Improving a minibinder against an FHA domain-containing protein

The target is an FHA domain-containing protein from unclassified Chloroflexota, possibly just one domain of it.

Target sequence: MNIYAGIQTKAFLIVQRGEEIGEQIILDKQRTTIGRNTDNVIVLTDPRVSRYHAVIQLDPTNGQLSIIDLGSTNGVMVNDRQISRGLPYPLQPRNSIIIGQSVFKLQVRPEGYQPVRPPDRANDPNITQYLEMKRLFS

Starting minibinder: SNLEKMKEFVEKADSPAYFNALFYFLKDEVPKLLDSEDSTEEIEEFAKLVKKKFKDFSPEYEDYGDILYNLILEVIKKR

In silico complex, binder last:
């Protein structure tokens, strides 16, 4: 559970560019690793991404989020700044994080808001609406 | 035209389930405007419509309207 500014909140990344645009990744772990290797929490298939590229850390004492470039070849950008390798860089809501060709936006919302989520084949009314749009479009 | 059909879907949007489906539908279909015969001006007006409609629905949907807006602008630049 993330607490930001003294309110129960959820922190998550929205994929703005790259594979799986629109996907949300909840930042509920103390460490969220990012890289090309399949044992990362966020796995990017982009060849410009190092196997262990970056990590987002949640400080359990104050709820602060930071990102560390783990010595990547091509770097990590936050809001058009390339961050220093190996040093924690603080993250704020609405920051953009650029790794390879992928762009993520950090969002923090109060607990209980319903985020946009993809149609799910098995059990989501969103899929019914999506399929109807496809039917009418063709 | 496909653009006209997309505009109709956007204009009818009125619920969370509809906006969720609309986002993923447009994500799939907007890149195909690269090959359309619609004018750049018409496509740009569509981008603005999408951004406004998502923003007007709720603050959480604004981010997704912005994503679609930028996808449409990228298509315009590639034409």
């Amino acid at each position: 559970m993330n607490i930001y500014a003294g309110i129960q909140t959820k922190a998550f990344l929205i994929v703005q560019r790259g594979e799986e645009i629109g996907e949300q990744i909840i930042l509920d772990k103390q460490r969220t690793t990012i890289g090309r290797n399949t044992d990362n929490v966020i796995v990017l298939t982009d060849p410009r991404v190092s196997r262990y590229h970056a990590v987002i850390q949640l400080d359990p004492t104050n709820g602060q989020l930071s990102i560390i470039d783990l010595g990547s070849t091509n770097g990590v950008m936050v809001n058009d700044r390339q961050i220093s390798r190996g040093l924690p860089y603080p993250l704020q809501p609405r920051n953009s994080i650029i790794i390879g060709q992928s762009v993520f936006k950090l969002q923090v919302r109060p607990e209980g808001y319903q985020p946009v989520r993809p149609p799910d084949r098995a059990n989501d009314p969103n899929i019914t609406q999506y399929l109807e749009m496809k039917r009418l479009f063709s | 035209s496909n653009l006209e059909k997309m505009k109709e879907f956007v204009e009818k949007a009125d619920s969370p389930a509809y906006f969720n489906a609309l986002f993923y539908f447009l994500k799939d279909e907007v890149p195909k405007l690269l090959d359309s015969e619609d004018s750049t001006e018409e496509i740009e007006e569509f981008a603005k419509l999408v951004k406004k409609k998502f923003k007007d629905f709720s603050p959480e949907y604004e981010d997704y309207g912005d994503i679609l807006y930028n996808l449409i602008l990228e298509v315009i630049k590639k034409r």

All structures and outcomes here are computed predictions, and none has been confirmed by experiment.

Q: The starting design is the first baseline. What does the replacement Y64H, in the binder's fourth helix, do?

A: It is predicted to improve binding. Y64 lies against target I14, G22, Q24 and V116 and hydrogen-bonds to Q24. Histidine keeps these neighbours but bonds to the backbone of G22 instead, and binder N20 gains a hydrogen bond to the backbone of target R117. The smaller polar ring probably fits this site better. Y64H joins the baseline.

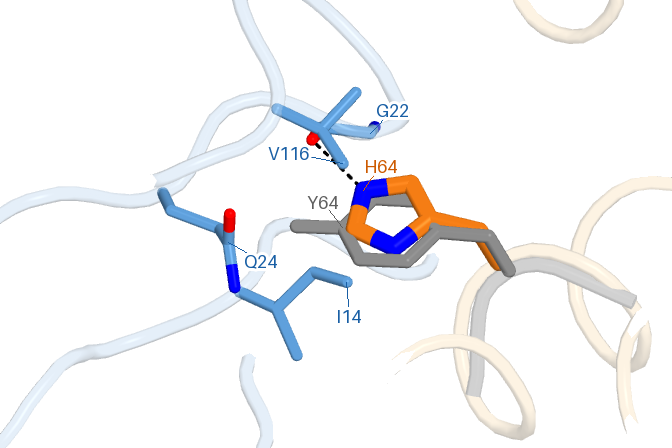
Y64H is shown with target I14, G22, Q24 and V116, with the old side chain in gray, the new one in orange and target residues in blue. In every panel, a dashed line is a polar contact in that particular model; a bond that most other predictions lack is treated as absent in the text.

Q: How does E60Y, in the same helix, fare?

A: The design ranks higher. E60 touches target R109 and Y113, with a backbone hydrogen bond to R109. Tyrosine loses that bond but retains both neighbours and also reaches target P110. A broad aromatic ring plausibly suits a surface made of arginine, proline and tyrosine. E60Y is carried forward.

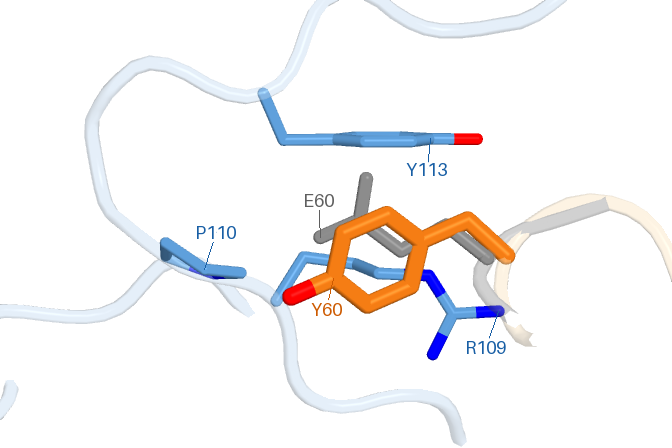
E60Y is shown with target R109, P110 and Y113.

Q: What happens with E74W, farther along the fourth helix?

A: Predicted binding is greatly reduced. E74 forms a salt bridge with target R17 in the starting design, though it only grazes R17 in the baseline. With tryptophan, the binder cannot be placed reliably. Lost charge or added bulk may matter, but so light a contact hardly explains the size of the drop. E74 stays.

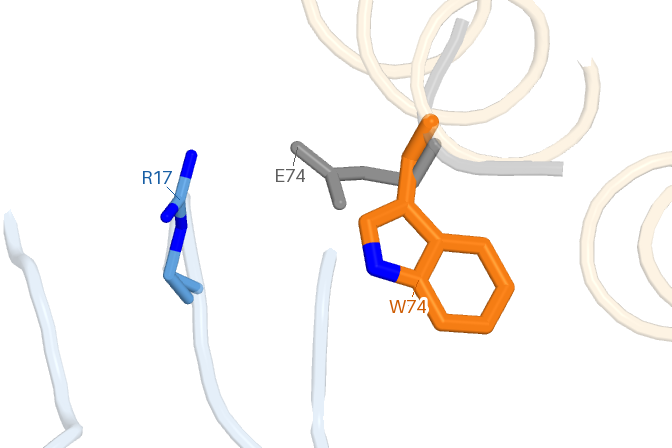
E74W is shown with target R17.

Q: What about L73K, at the neighbouring binder position?

A: Predicted binding is essentially unchanged. Neither leucine nor lysine makes a lasting contact with the target, so the new charge apparently has no partner there. The baseline keeps L73.

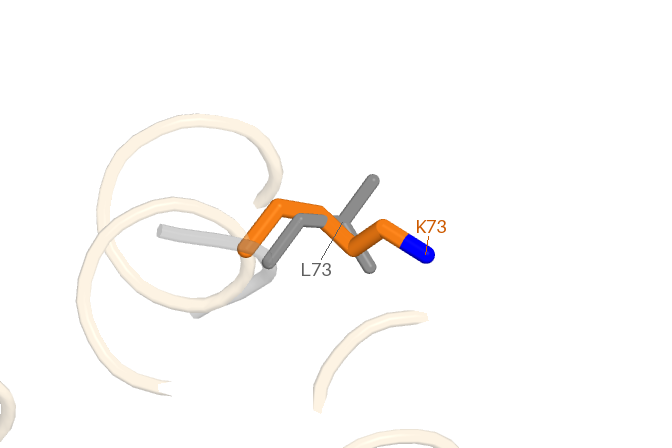
L73K is shown, with no target residue near enough to draw.

Q: What is the combined effect of N2P, F9L, A21G and Y60L?

A: The modelled interaction gets much weaker. In the binder's first helix, P2 touches target F137 as N2 does, but L9 reaches only M133, whereas F9 covers M133, L136 and F137. In the second helix, A21 nestles against target Q129, Y130 and M133, which glycine merely brushes. L60 loses target P110. Thinner packing in several places is the likely cause, though no single replacement can be blamed. None is kept.

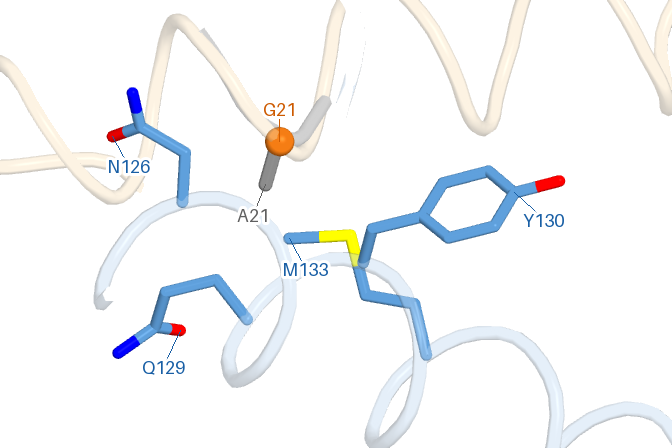
A21G is shown with target N126, Q129, Y130 and M133.

Q: How does a design with L22V, F25Y, K27Y and Y60K compare?

A: It ranks far lower, and its placement on the target is uncertain. In the baseline's second helix, L22 touches target M133, F25 rests against Y130, M133, K134 and F137, and K27 hydrogen-bonds to the backbone of I21. The set shortens L22, adds a hydroxyl at a largely nonpolar site, removes the K27 amine and puts a positive charge at position 60, beside target R109. Any of these could contribute. The baseline stands.

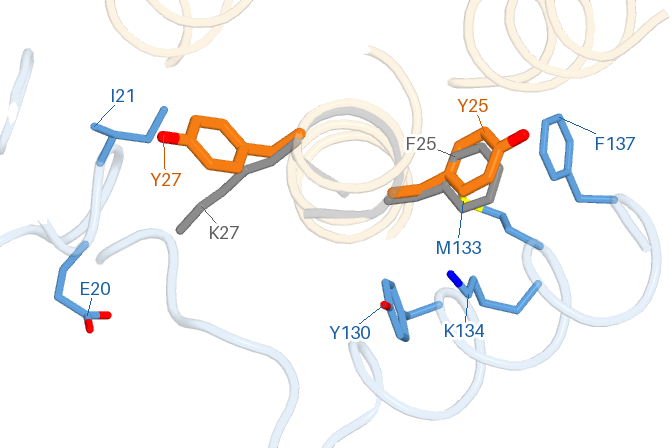
F25Y and K27Y, laid onto the baseline's pose, are shown with target E20, I21, Y130, M133, K134 and F137.

Q: What does D14N do in a binder loop?

A: The design ranks about level with the baseline. The replacement removes a negative charge while preserving shape, and neither residue engages the target consistently. Elsewhere, binder Y24 gains contact with target V116 and binder Y18 loses target Q129, with no clear net effect. D14 stays in this baseline.

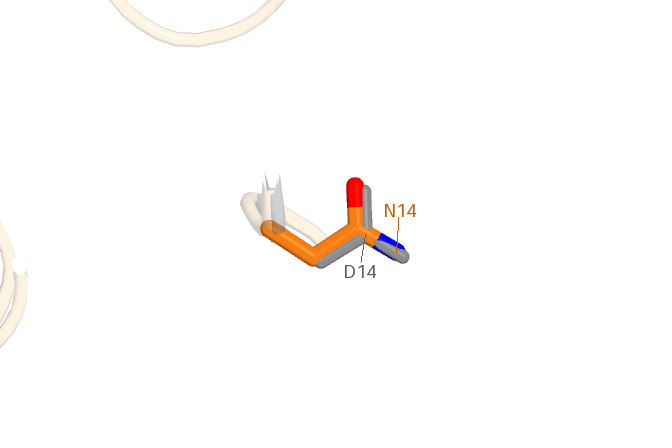
D14N is shown, with no target residue within drawing range.

Q: And T40N, in the binder's third helix?

A: The modelled interaction is about as strong as before. One small polar side chain replaces another, and neither has a stable partner on the target. The replacement is not adopted.

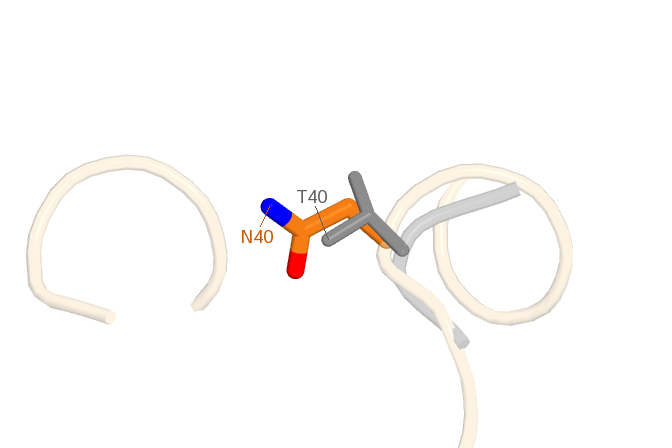
T40N is shown, with no target residue close enough to include.

Q: What follows from E11K, in the binder's first helix?

A: Predicted binding stays much the same. The charge is reversed, but neither side chain holds a contact with the target, which probably explains the indifference. The baseline is left as it is.

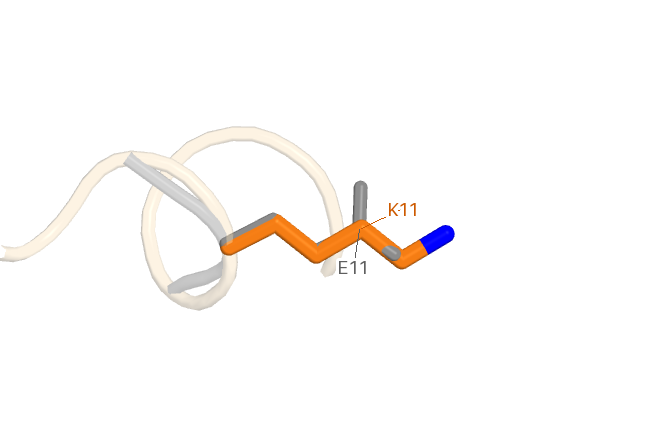
E11K is shown, with no target residue near enough to appear.

Q: How do F25Y, K27Y, Y60M and Y61H perform together?

A: They are predicted to impair binding severely, and no dependable arrangement of the complex emerges. The baseline's F25 packing around target M133 and its K27 bond to target I21 are again at stake. Methionine also removes the ring beside target P110, and histidine shrinks Y61, which touches target V116. F25Y and K27Y are shared with an earlier low-ranking design, which makes them suspects without isolating either. All four are discarded.

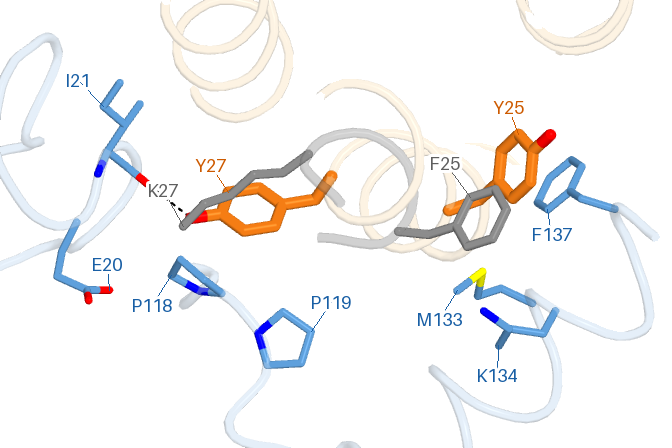
F25Y and K27Y are shown with target E20, I21, P118, P119, M133, K134 and F137.

Q: What results from K5L, N20G, A21G and Y61K?

A: The design ranks much lower, and the binder has no trustworthy position on the target. In the baseline, K5 touches target F137 and hydrogen-bonds to its backbone, N20 meets V116 and N126, A21 fits against Q129, Y130 and M133, and Y61 meets V116. Leucine cannot make the lysine's bond, and adjacent glycines remove contact surface and may loosen the second helix. Their separate effects are unknown, and none is retained.

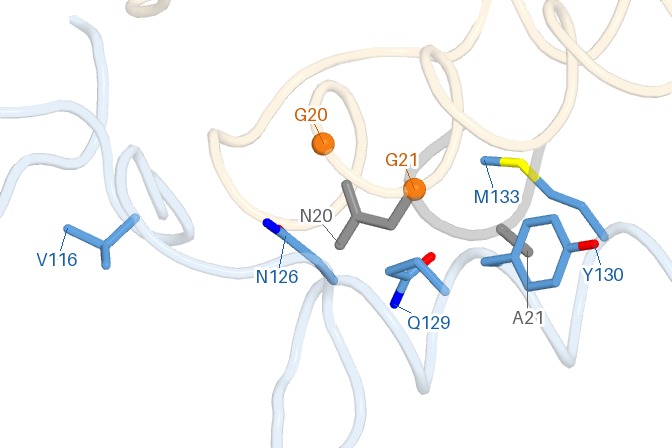
A21G and N20G are shown with target V116, N126, Q129, Y130 and M133.

Q: What does D63S do in the binder's fourth helix?

A: The modelled interaction gets far weaker, and the complex can no longer be predicted with confidence. D63 makes a salt bridge with target K105 and a hydrogen bond to Q107, both on a strand. Serine can hydrogen-bond, but it is shorter and uncharged. Since this replacement is made alone, it suggests that the carboxylate is an important anchor. D63 stays.

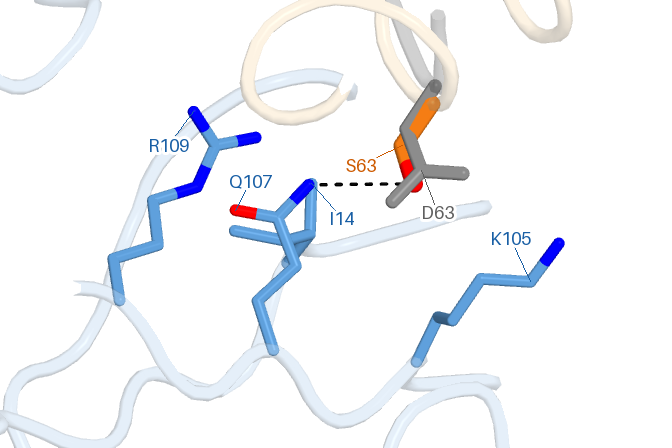
D63S is shown with target I14, K105, Q107 and R109.

Q: How does the combination M6Y, F25L, K27Y and I67L fare?

A: Predicted binding is sharply reduced, with no reliable docking. In the baseline, M6 and F25 both touch target F137, K27 bonds to the backbone of I21, and I67 rests on I14, Q16 and I21. The set enlarges M6, removes the F25 ring and shifts the branching at position 67. Every design with K27Y ranks far lower, but each also alters F25, so their effects cannot be separated. The baseline holds.

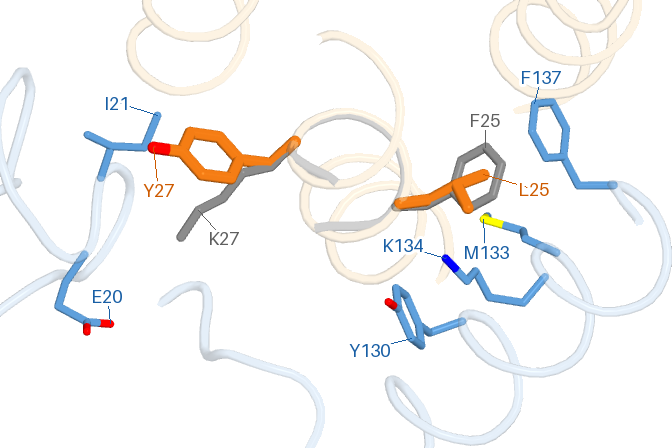
F25L and K27Y, placed on the baseline's pose, are shown with target E20, I21, Y130, M133, K134 and F137.

Q: What happens when N2P, F9L, Y60L and H64L are combined?

A: The design ranks far below the baseline. P2 still meets target F137, but L9 only skims M133 and F137. L60 keeps target R109 while losing P110 and Y113. L64 keeps target V116 while losing I14, G22, Q24 and the backbone hydrogen bond. Leucine seems a poor substitute for these rings, although the cost cannot be divided among them. Nothing is carried forward.

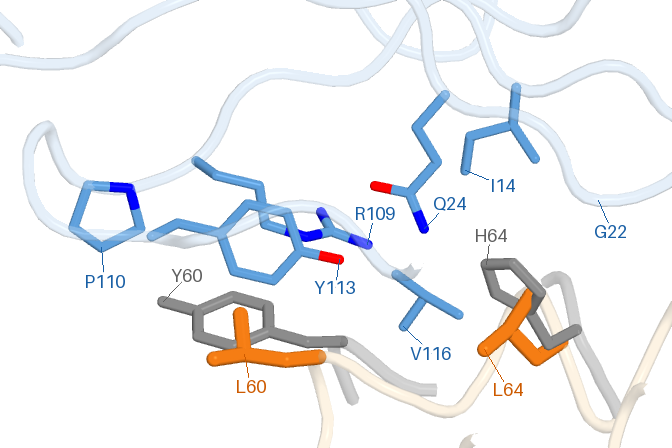
H64L and Y60L are shown with target I14, G22, Q24, R109, P110, Y113 and V116.

Q: What does N2P do by itself?

A: Predicted binding is effectively unchanged. Proline touches target F137 as asparagine does, and it is often tolerated at the start of a helix. This suggests that the other replacements account for the losses in the sets containing N2P. The baseline keeps N2.

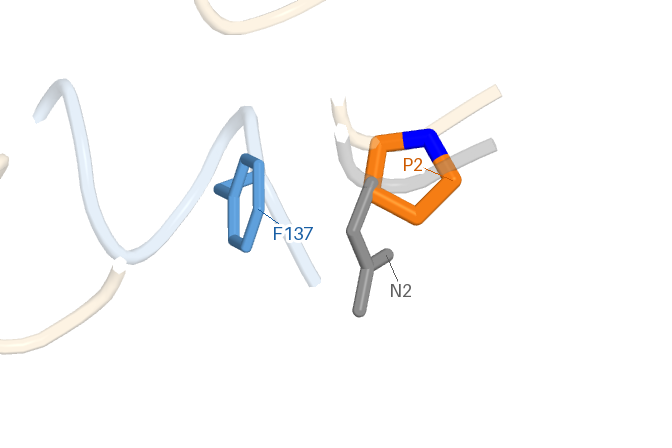
N2P is shown with target F137.

Q: What is the effect of E11K, D14N, D28E and D38E together?

A: The modelled interaction gets stronger. In the binder's second helix, D28 hydrogen-bonds to target Y130, and the longer glutamate keeps that bond while adding a salt bridge to K134. Binder N20 and Y60 also regain hydrogen bonds, to the backbone of target R117 and to target R109 respectively. Positions 11, 14 and 38 have no lasting target contacts, and E11K and D14N each make little difference alone. D28E is thus the likeliest contributor, but it is never tested separately. All four enter the baseline.

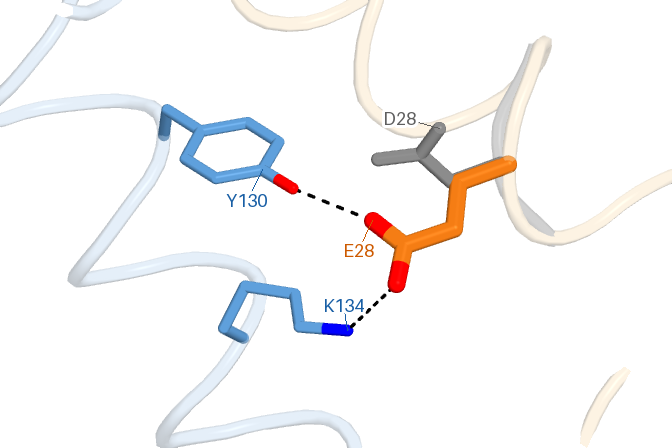
D28E is shown with target Y130 and K134.

Q: How does E29L, the next position along the binder's second helix, compare?

A: It ranks about the same. E29 forms a salt bridge with target K134 and touches F137, while leucine keeps only the F137 contact. The bridge may be dispensable because binder E28 now also pairs with K134. E29 is retained.

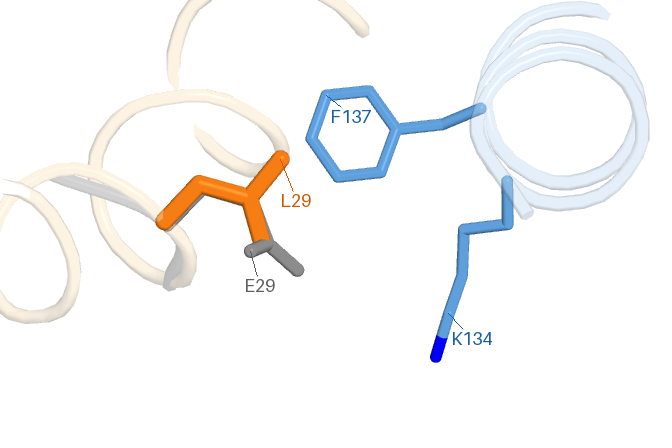
E29L is shown with target K134 and F137.

Q: What does H64E do in the binder's fourth helix?

A: It is predicted to impair binding greatly. Glutamate hydrogen-bonds to target Q24 and Y113 and still touches V116, but it loses histidine's packing against I14, G22 and Q24 and its bond to the G22 backbone. Binder I67 also loses target I14 and I21. The new polar contacts apparently cannot make up for the ring. Together with the tyrosine and leucine designs, this suggests a preference for a compact ring that can donate a hydrogen bond. H64 stays.

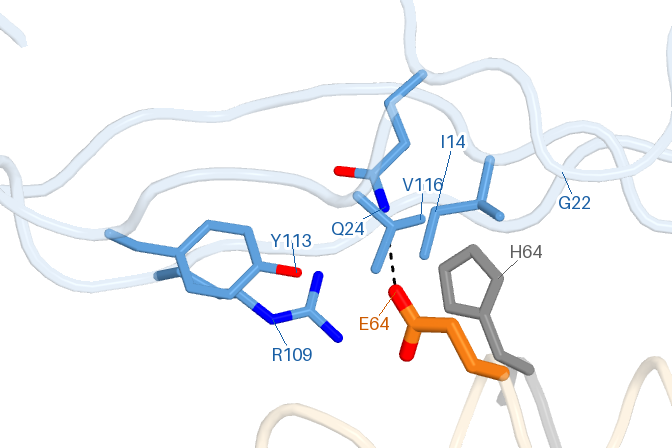
H64E is shown with target I14, G22, Q24, R109, Y113 and V116.

Q: What comes of N2E, A17G, L22V and F23L?

A: Predicted binding is greatly reduced. E2 and V22 preserve the contacts with target F137 and M133, respectively. A17 rests on target P125, whereas glycine only grazes N126. F23 lies against target I21 and G22, but leucine meets V116 instead. Binder N20 also loses its hydrogen bond to target N126. Poorer seating of the second helix is a plausible cause, though no replacement is isolated. The set is dropped.

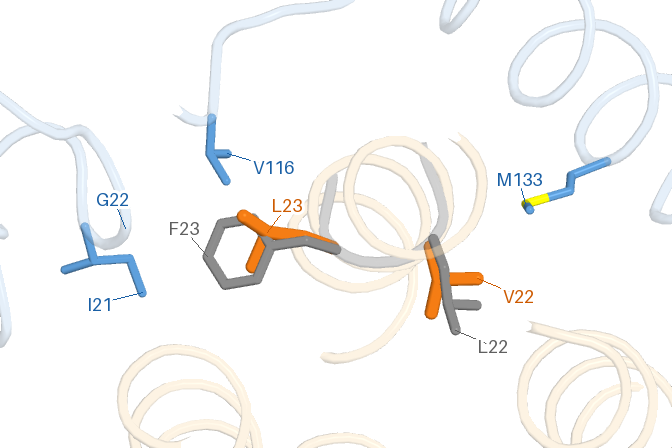
F23L and L22V are shown with target I21, G22, V116 and M133.

The best design overall carries E11K, D14N, D28E, D38E, E60Y and Y64H. It ranks far higher than the starting design, and its interface is predicted with confidence.

Final minibinder: SNLEKMKEFVKKANSPAYFNALFYFLKEEVPKLLDSEESTEEIEEFAKLVKKKFKDFSPYYEDHGDILYNLILEVIKKR

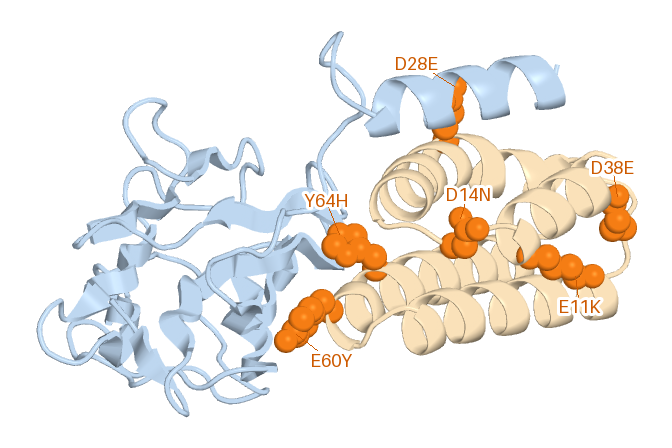
The whole final complex is shown with the target in pale blue, the binder in pale orange and the side chains that differ from the start as orange spheres.

Against the target's strands and nearby loops, the predictions favor a binder with histidine at 64, packing by target I14 and bonding to the G22 backbone. They also favor aspartate at 63 for target K105 and Q107, and tyrosine at 60 across target R109, P110 and Y113. These preferences rest on single replacements and are the best supported.

Against the target's helical surface from P125 to F137, the predictions favor nonpolar cover from binder F9 and F25, with small alanines at 17 and 21. Glutamate at 28 appears to suit target Y130 and K134, while binder F23 and K27 hold the loop at target I21. This evidence comes from combined replacements and is less certain position by position.

The predictions argue against D63S, H64E and E74W, and more tentatively against glycines in the second helix, leucines in place of interface rings, and altering F25 and K27 together. Binder positions 2, 11, 14, 29, 40 and 73 tolerate the single replacements tried, with no clear gain in predicted binding.